Student: How does this 82-residue minibinder sit on its target, a protein adenylyltransferase?

Starting design: NKKVKLFKKMLKHGMRIYGYGDMPKKELEKKVDMVADKLIEEFAKGIDPVIFLMEALGISEDDAEELWAELKDFVEEIVKEQ

Target: MKVNKEHLFKKIISLIKKHGVKKVAIFGSYARGEEKPKSDIDILVEFSERKSLLDIVGIEQELSDALGMKVDLLTEKSISPYLIGRIKKEMKVIYE

A model of the two together, with the target as the first chain:
């Protein structure tokens, strides 16, 4: 499973770049190496331009479908100041 | 139903933006379900959706108007089909 993480991250990057991104990071269990077979993959994205809620849901679903995994896609706006410090300590930036 | 599921996903992302971003994932999803179902029900009764969102989420009128603008078409279609 750990051997496949580089492939997974490259696939995420290839799928999400077309939507105009400045930065993509993995956090949560996949960043800490604590993921289980049914774990969500938690992705923090900074888009180049504002996205509507429908756009965000569409991108999240596209990723979930392509990866065969439950994806939880967050933006900087959706993260409270309380949590952002913890996320930044553990996150793995995979694209910028 | 597909429209309801999509609406709930949109509401979840909106709620994270408007003050619920630190809520644990499972707790957030439960609150999303409750608020979504109640919004559909109250809107069908003619209750002002902006006032509903202000009260249910504890957010400002400006934030509730912005959120409603993104959700409006979906809620209207859901109620119309019921």

Tutor: Every structure and outcome here reflects a prediction of the interface rather than a laboratory measurement. On binder helix 1, Leu6, Lys9, Met10 and His13 cover a hydrophobic patch formed by target Leu53, Leu54, Ile56 and Val57. Binder Arg16 pairs with target Asp72, and the loop after helix 1 lies by target Ser80 and Leu83. Helix 2 adds salt bridges, while Glu70 and Phe74 on binder helix 4 meet the target from Ser52 to Leu54.

Student: I need a binder at least as good as the incumbent, the best design so far. Does p.Met10Leu + p.Gly21Asn clear that bar?

Tutor: No, it is predicted to fall short. Leu10 keeps methionine's contacts with target Leu53 and Leu54 and adds Val57, while Asn21 settles against target Ile79 and Ser80. However, binder Leu6 loses its packing, and binder Ile17 loses target Lys77. Those losses may outweigh the gains, though neither substitution can be blamed alone.

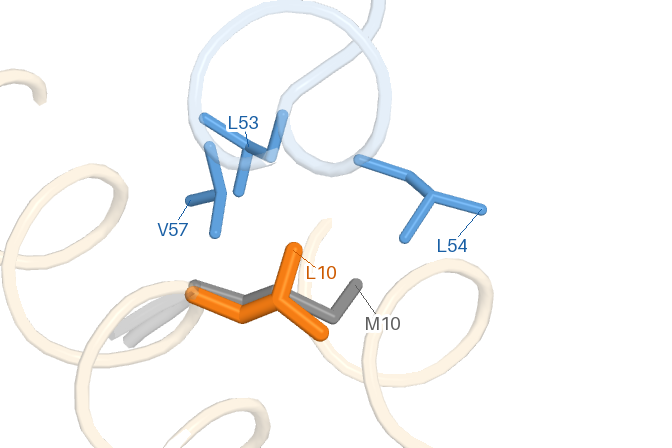
The p.Met10Leu site, with the old side chain gray, the new one orange, and target Leu53, Leu54 and Val57 blue. These views use one predicted model apiece and draw its polar contacts as dashes; only those that persist from model to model count as bonds in the text.

Student: Is the p.Glu70Ser variant a better binder than the incumbent?

Tutor: No, it is modelled as far poorer. Binder Glu70 rests against target Ser52 and Leu53 and hydrogen-bonds to the Leu53 backbone. Serine is probably too short to do this, and no reliable binding arrangement emerges.

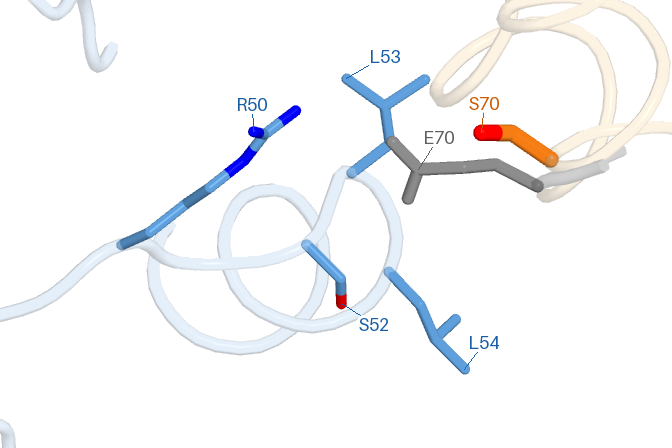
The p.Glu70Ser site beside target Arg50, Ser52, Leu53 and Leu54.

Student: Is p.Gly21Val a gain or a loss for binding?

Tutor: A predicted gain, so it becomes the incumbent. The loop glycine grazes target Ser78, Ser80 and Leu83, whereas valine grazes only Leu83, and binder Asp22 loses its packing on target Ser80. These contacts do not explain the improvement.

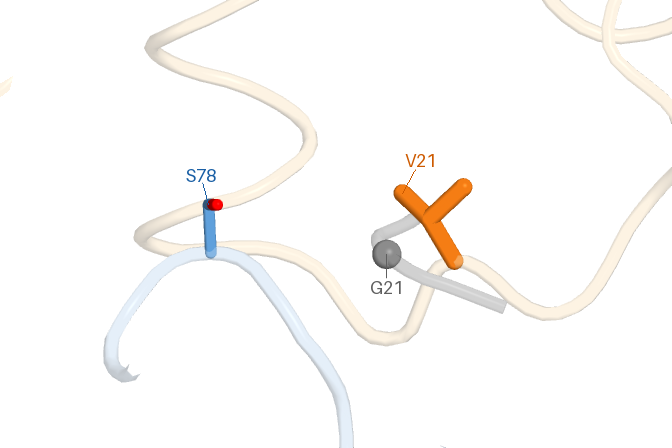
The p.Gly21Val site beside target Ser78.

Student: Does p.Glu66Ser at least match this incumbent?

Tutor: Yes, it is predicted to match it, so the incumbent stays. Binder Glu66, on helix 4, only brushes target Arg50, and serine makes no lasting contact. There seems to be little to lose here.

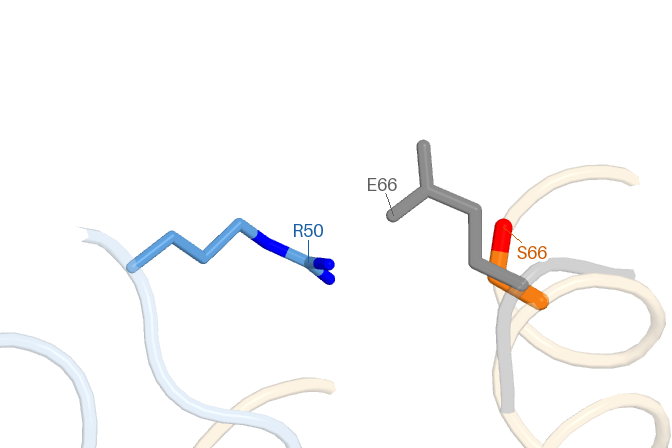
The p.Glu66Ser site beside target Arg50.

Student: Does p.Glu70Lys make a better binder?

Tutor: No, a far poorer one is predicted, with no dependable placement on the target. Glutamate can accept a hydrogen bond from the backbone of target Leu53. Lysine cannot, and it also reverses the charge, which may compound the problem.

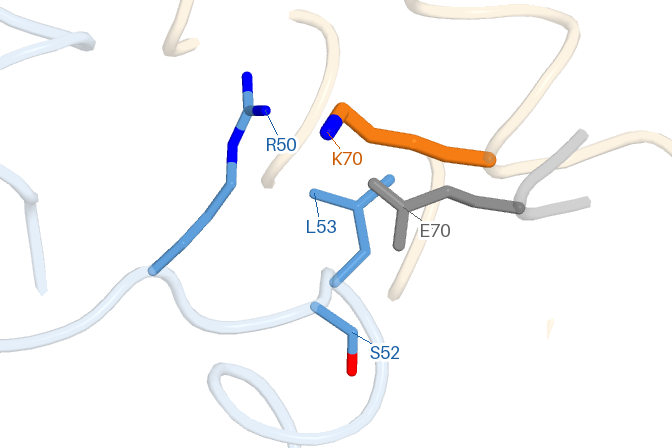
The p.Glu70Lys site beside target Arg50, Ser52 and Leu53.

Student: Would p.Leu6Ile be a gain or a loss?

Tutor: A computed gain, carried forward alongside Val21. Leucine on binder helix 1 packs against target Leu54 and Val57, while isoleucine only skims Leu54. The side chain stays hydrophobic and branches closer to the backbone, but its reduced contact offers no clear reason for the gain.

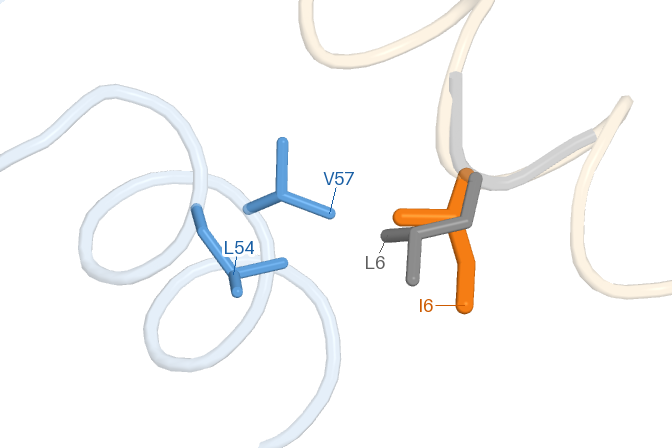
The p.Leu6Ile site beside target Leu54 and Val57.

Student: Does p.Arg16Gln meet the new incumbent's standard?

Tutor: No, it is expected to fall short. Binder Arg16 forms a salt bridge with target Asp72 and lies against Leu74 and Ser78. Neutral glutamine loses the bridge and touches the target only lightly. Binder Lys12 picks up target Asp72, apparently without making up the difference.

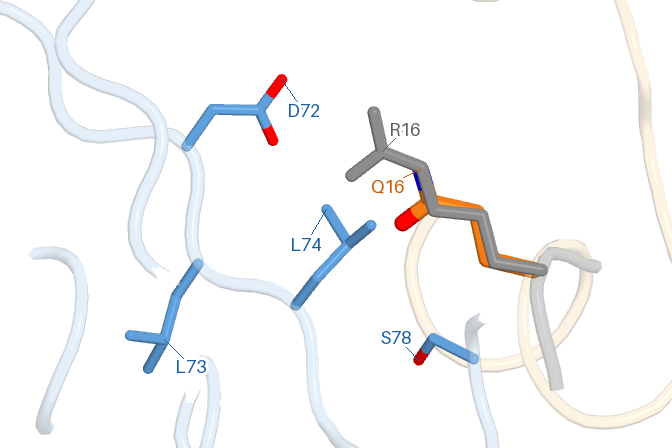
The p.Arg16Gln site beside target Asp72, Leu73, Leu74 and Ser78.

Student: Is the p.Leu67Glu variant the better binder?

Tutor: No, it is predicted to be much poorer. Binder Leu67 only just reaches target Leu53, and glutamate has no stable contact. So small a contact change hardly explains the result. Perhaps leucine supports the packing of helix 4, or a charge is unwelcome beside the hydrophobic patch.

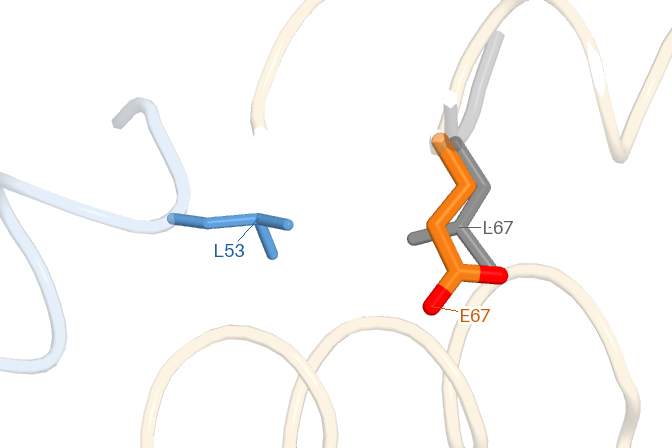
The p.Leu67Glu site beside target Leu53.

Student: Does p.Ile17Asp help or hurt binding?

Tutor: It hurts in the prediction. Ile17, on binder helix 1, lies against target Lys77 and Ser78. Aspartate keeps only Lys77 and forms no salt bridge with it, so it seems to surrender packing without gaining a charge pair.

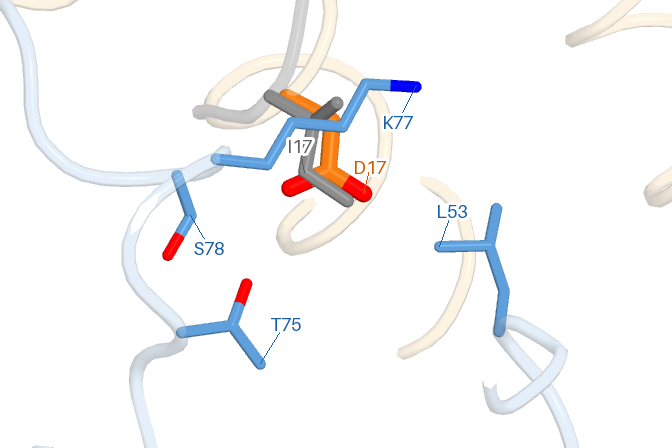
The p.Ile17Asp site beside target Leu53, Thr75, Lys77 and Ser78.

Student: Is p.Arg16His at least as good as the incumbent?

Tutor: No, it is modelled as falling far short. Histidine retains the packing against target Leu74 and Ser78 but loses the bridge to Asp72. Binder Lys12 takes up that partner, and binder Val21 gains a backbone hydrogen bond to target Ser80. Neither appears to replace arginine's long, charged side chain.

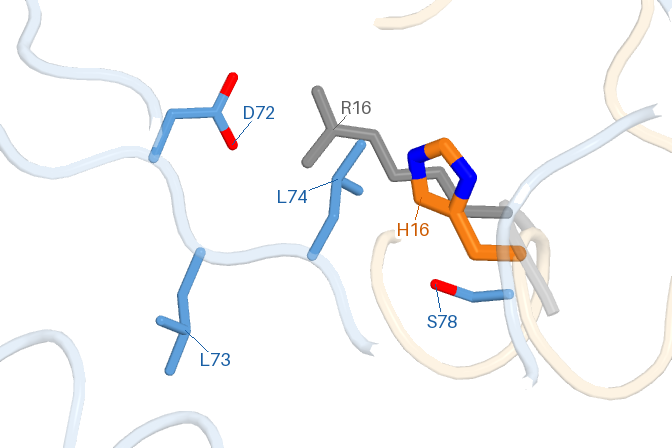
The p.Arg16His site beside target Asp72, Leu73, Leu74 and Ser78.

Student: Does the p.Asp22Glu variant bind better?

Tutor: No, its predicted binding is poorer. In the incumbent, the binder's loop residue Asp22 rests against target Tyr82. The longer glutamate instead forms a salt bridge with target Arg86. Exposed charge pairs compete with water, so this one may be worth less than the packing it replaces.

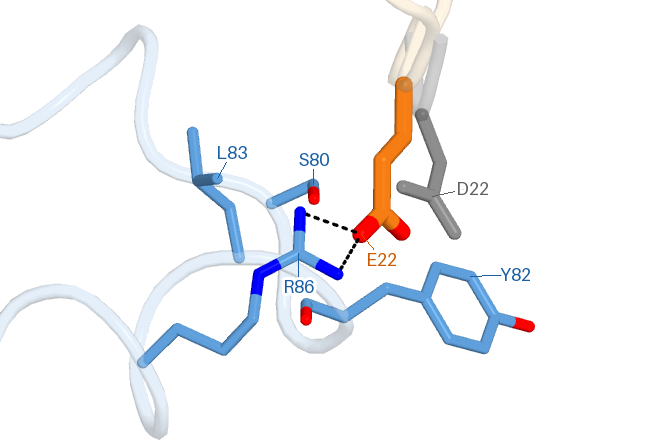
The p.Asp22Glu site beside target Ser80, Tyr82, Leu83 and Arg86.

Student: Is p.Met10Phe a gain or a loss?

Tutor: A large predicted loss. The incumbent's Met10 fits against target Leu53, Leu54 and Val57, but with phenylalanine the binder has no trustworthy placement. A rigid ring probably cannot follow this surface as flexible methionine does.

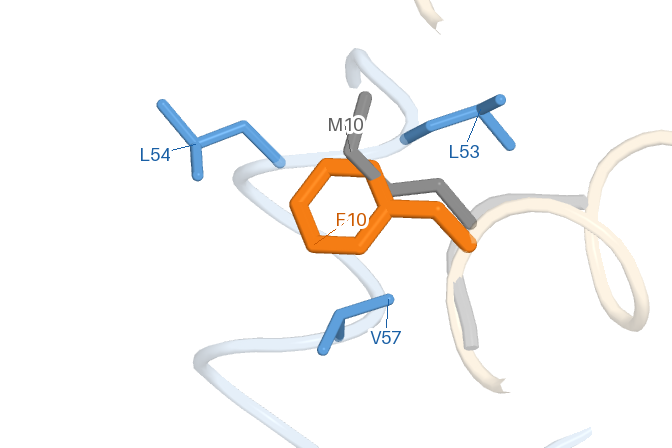
The p.Met10Phe site beside target Leu53, Leu54 and Val57.

Student: Does p.Arg16Val clear the bar?

Tutor: No, it is computed to miss by a wide margin. Valine keeps target Ser78 but loses Leu74 and the Asp72 bridge. Glutamine and histidine also lose that bridge, which suggests it matters, although the contacts do not explain why glutamine suffers least.

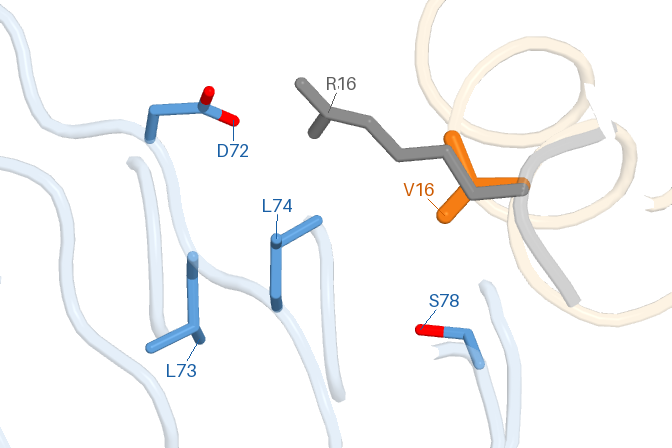
The p.Arg16Val site beside target Asp72, Leu73, Leu74 and Ser78.

Student: Is the p.His13Tyr variant a better binder than the incumbent?

Tutor: No, it is expected to be far poorer. Binder His13 contacts target Ile56 and hydrogen-bonds to Glu60. Tyrosine keeps both, adds packing against target Val57 and Leu73, and hydrogen-bonds to the Leu73 backbone. The added contacts leave the loss unexplained, though the larger ring might strain the fit.

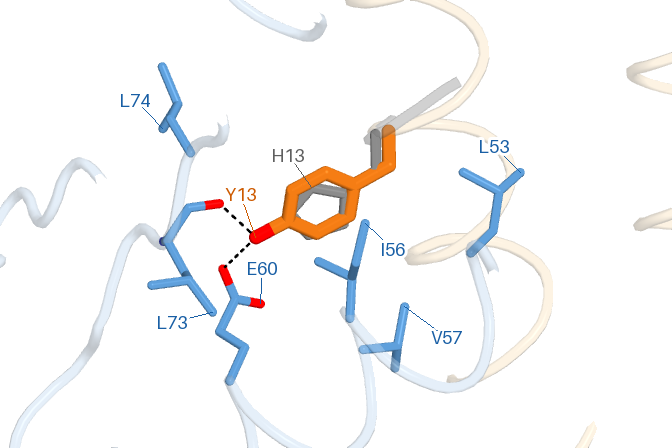
The p.His13Tyr site beside target Ile56, Val57, Glu60 and Leu73.

Student: Is p.Val21Gly + p.Ile47Val a gain or a loss?

Tutor: A predicted gain, and both substitutions enter the incumbent. The restored Gly21 lightly touches target Ser78, Ser80 and Leu83, where valine by this stage brushes only Ser80. Binder Tyr20 loses its packing against target Pro81. Binder position 47, also in a loop, has no persistent target contact with either side chain. The contacts give no clear explanation, and neither substitution earns the credit alone.

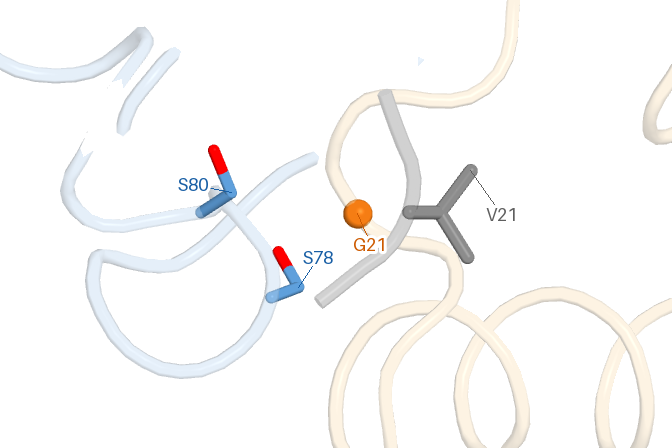
The p.Val21Gly site beside target Ser78 and Ser80.

Student: Does p.Met10Leu by itself at least equal this incumbent?

Tutor: No, it falls short in the prediction. Both side chains meet target Leu53, Leu54 and Val57. With leucine, binder His13 gains target Val57, while binder Glu70 loses target Ser52. The branched side chain may shift its neighbours unfavorably.

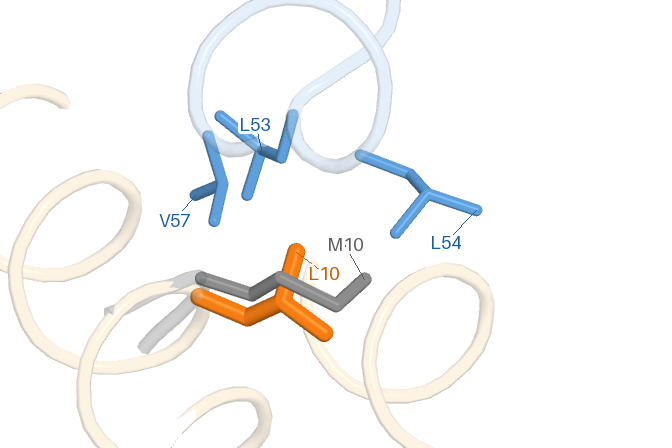
The p.Met10Leu site beside target Leu53, Leu54 and Val57.

Student: Would p.Glu70His give a better binder?

Tutor: No, it is modelled as much poorer. Histidine still lies against target Leu53 but loses Ser52 and the backbone hydrogen bond. Together with serine and lysine, this suggests that the site needs glutamate's reach and carboxylate.

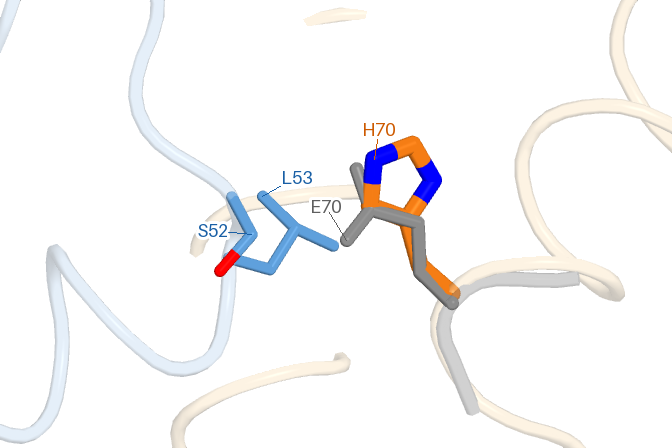
The p.Glu70His site beside target Ser52 and Leu53.

Student: Does p.Gly14Gln + p.Glu29Pro amount to a gain or a loss?

Tutor: A large computed loss, with no convincing bound arrangement. Binder Gly14 sits just within reach of target Leu53, where glutamine might crowd the interface. Binder Glu29 pairs with target Lys70, and proline removes that charge and could distort helix 2. Either substitution, or both, could be responsible.

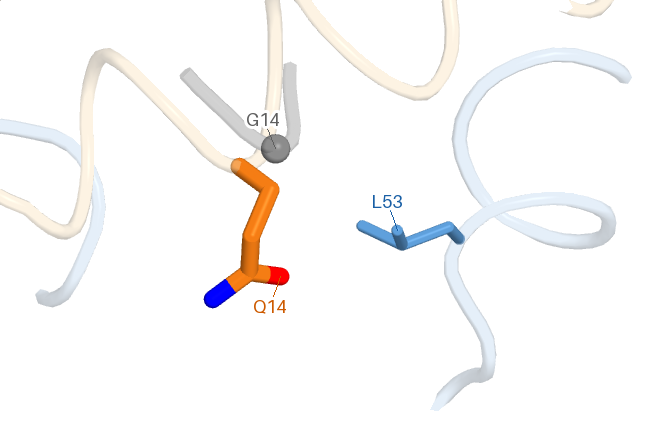
The p.Gly14Gln site beside target Leu53.

Student: Which design is best overall?

Tutor: The incumbent carrying p.Leu6Ile + p.Ile47Val, with position 21 back to glycine. It is predicted to bind far better than the starting design, and its interface is modelled with confidence.

Final design: NKKVKIFKKMLKHGMRIYGYGDMPKKELEKKVDMVADKLIEEFAKGVDPVIFLMEALGISEDDAEELWAELKDFVEEIVKEQ

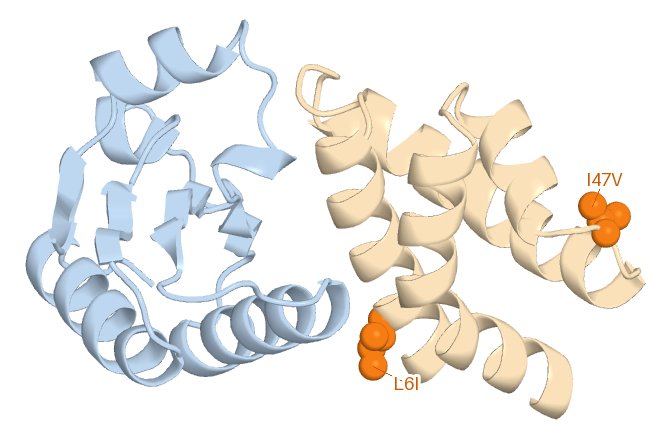
The whole final complex, with the target pale blue, the binder pale orange, and side chains that differ from the start as orange spheres.

Student: What does this target want from a binder?

Tutor: The predictions favor a closely fitted helix 1: flexible Met10 on target Leu53, Leu54 and Val57, compact His13 bonding to target Glu60, long and positive Arg16 pairing with target Asp72, and hydrophobic Ile17 against target Lys77 and Ser78. They also favor binder Glu70 for reaching the target's Leu53 backbone, and aspartate over glutamate at binder position 22.

Other contacts persist without being tested individually. Binder Lys9 hydrogen-bonds to target Gln61, binder Lys25 pairs with target Asp40, Asp42 and Asp72, binder Glu29 pairs with target Lys70, and binder Phe74 covers target Leu54.

The predicted gains come from modest substitutions at the edge of the interface or away from it. The predictions argue against larger rings at binder positions 10 and 13, leucine at 10, acidic side chains at 17 and 67, and replacing Arg16 or Glu70. They favor preserving the shape and charge of these central binder side chains over simply adding contacts.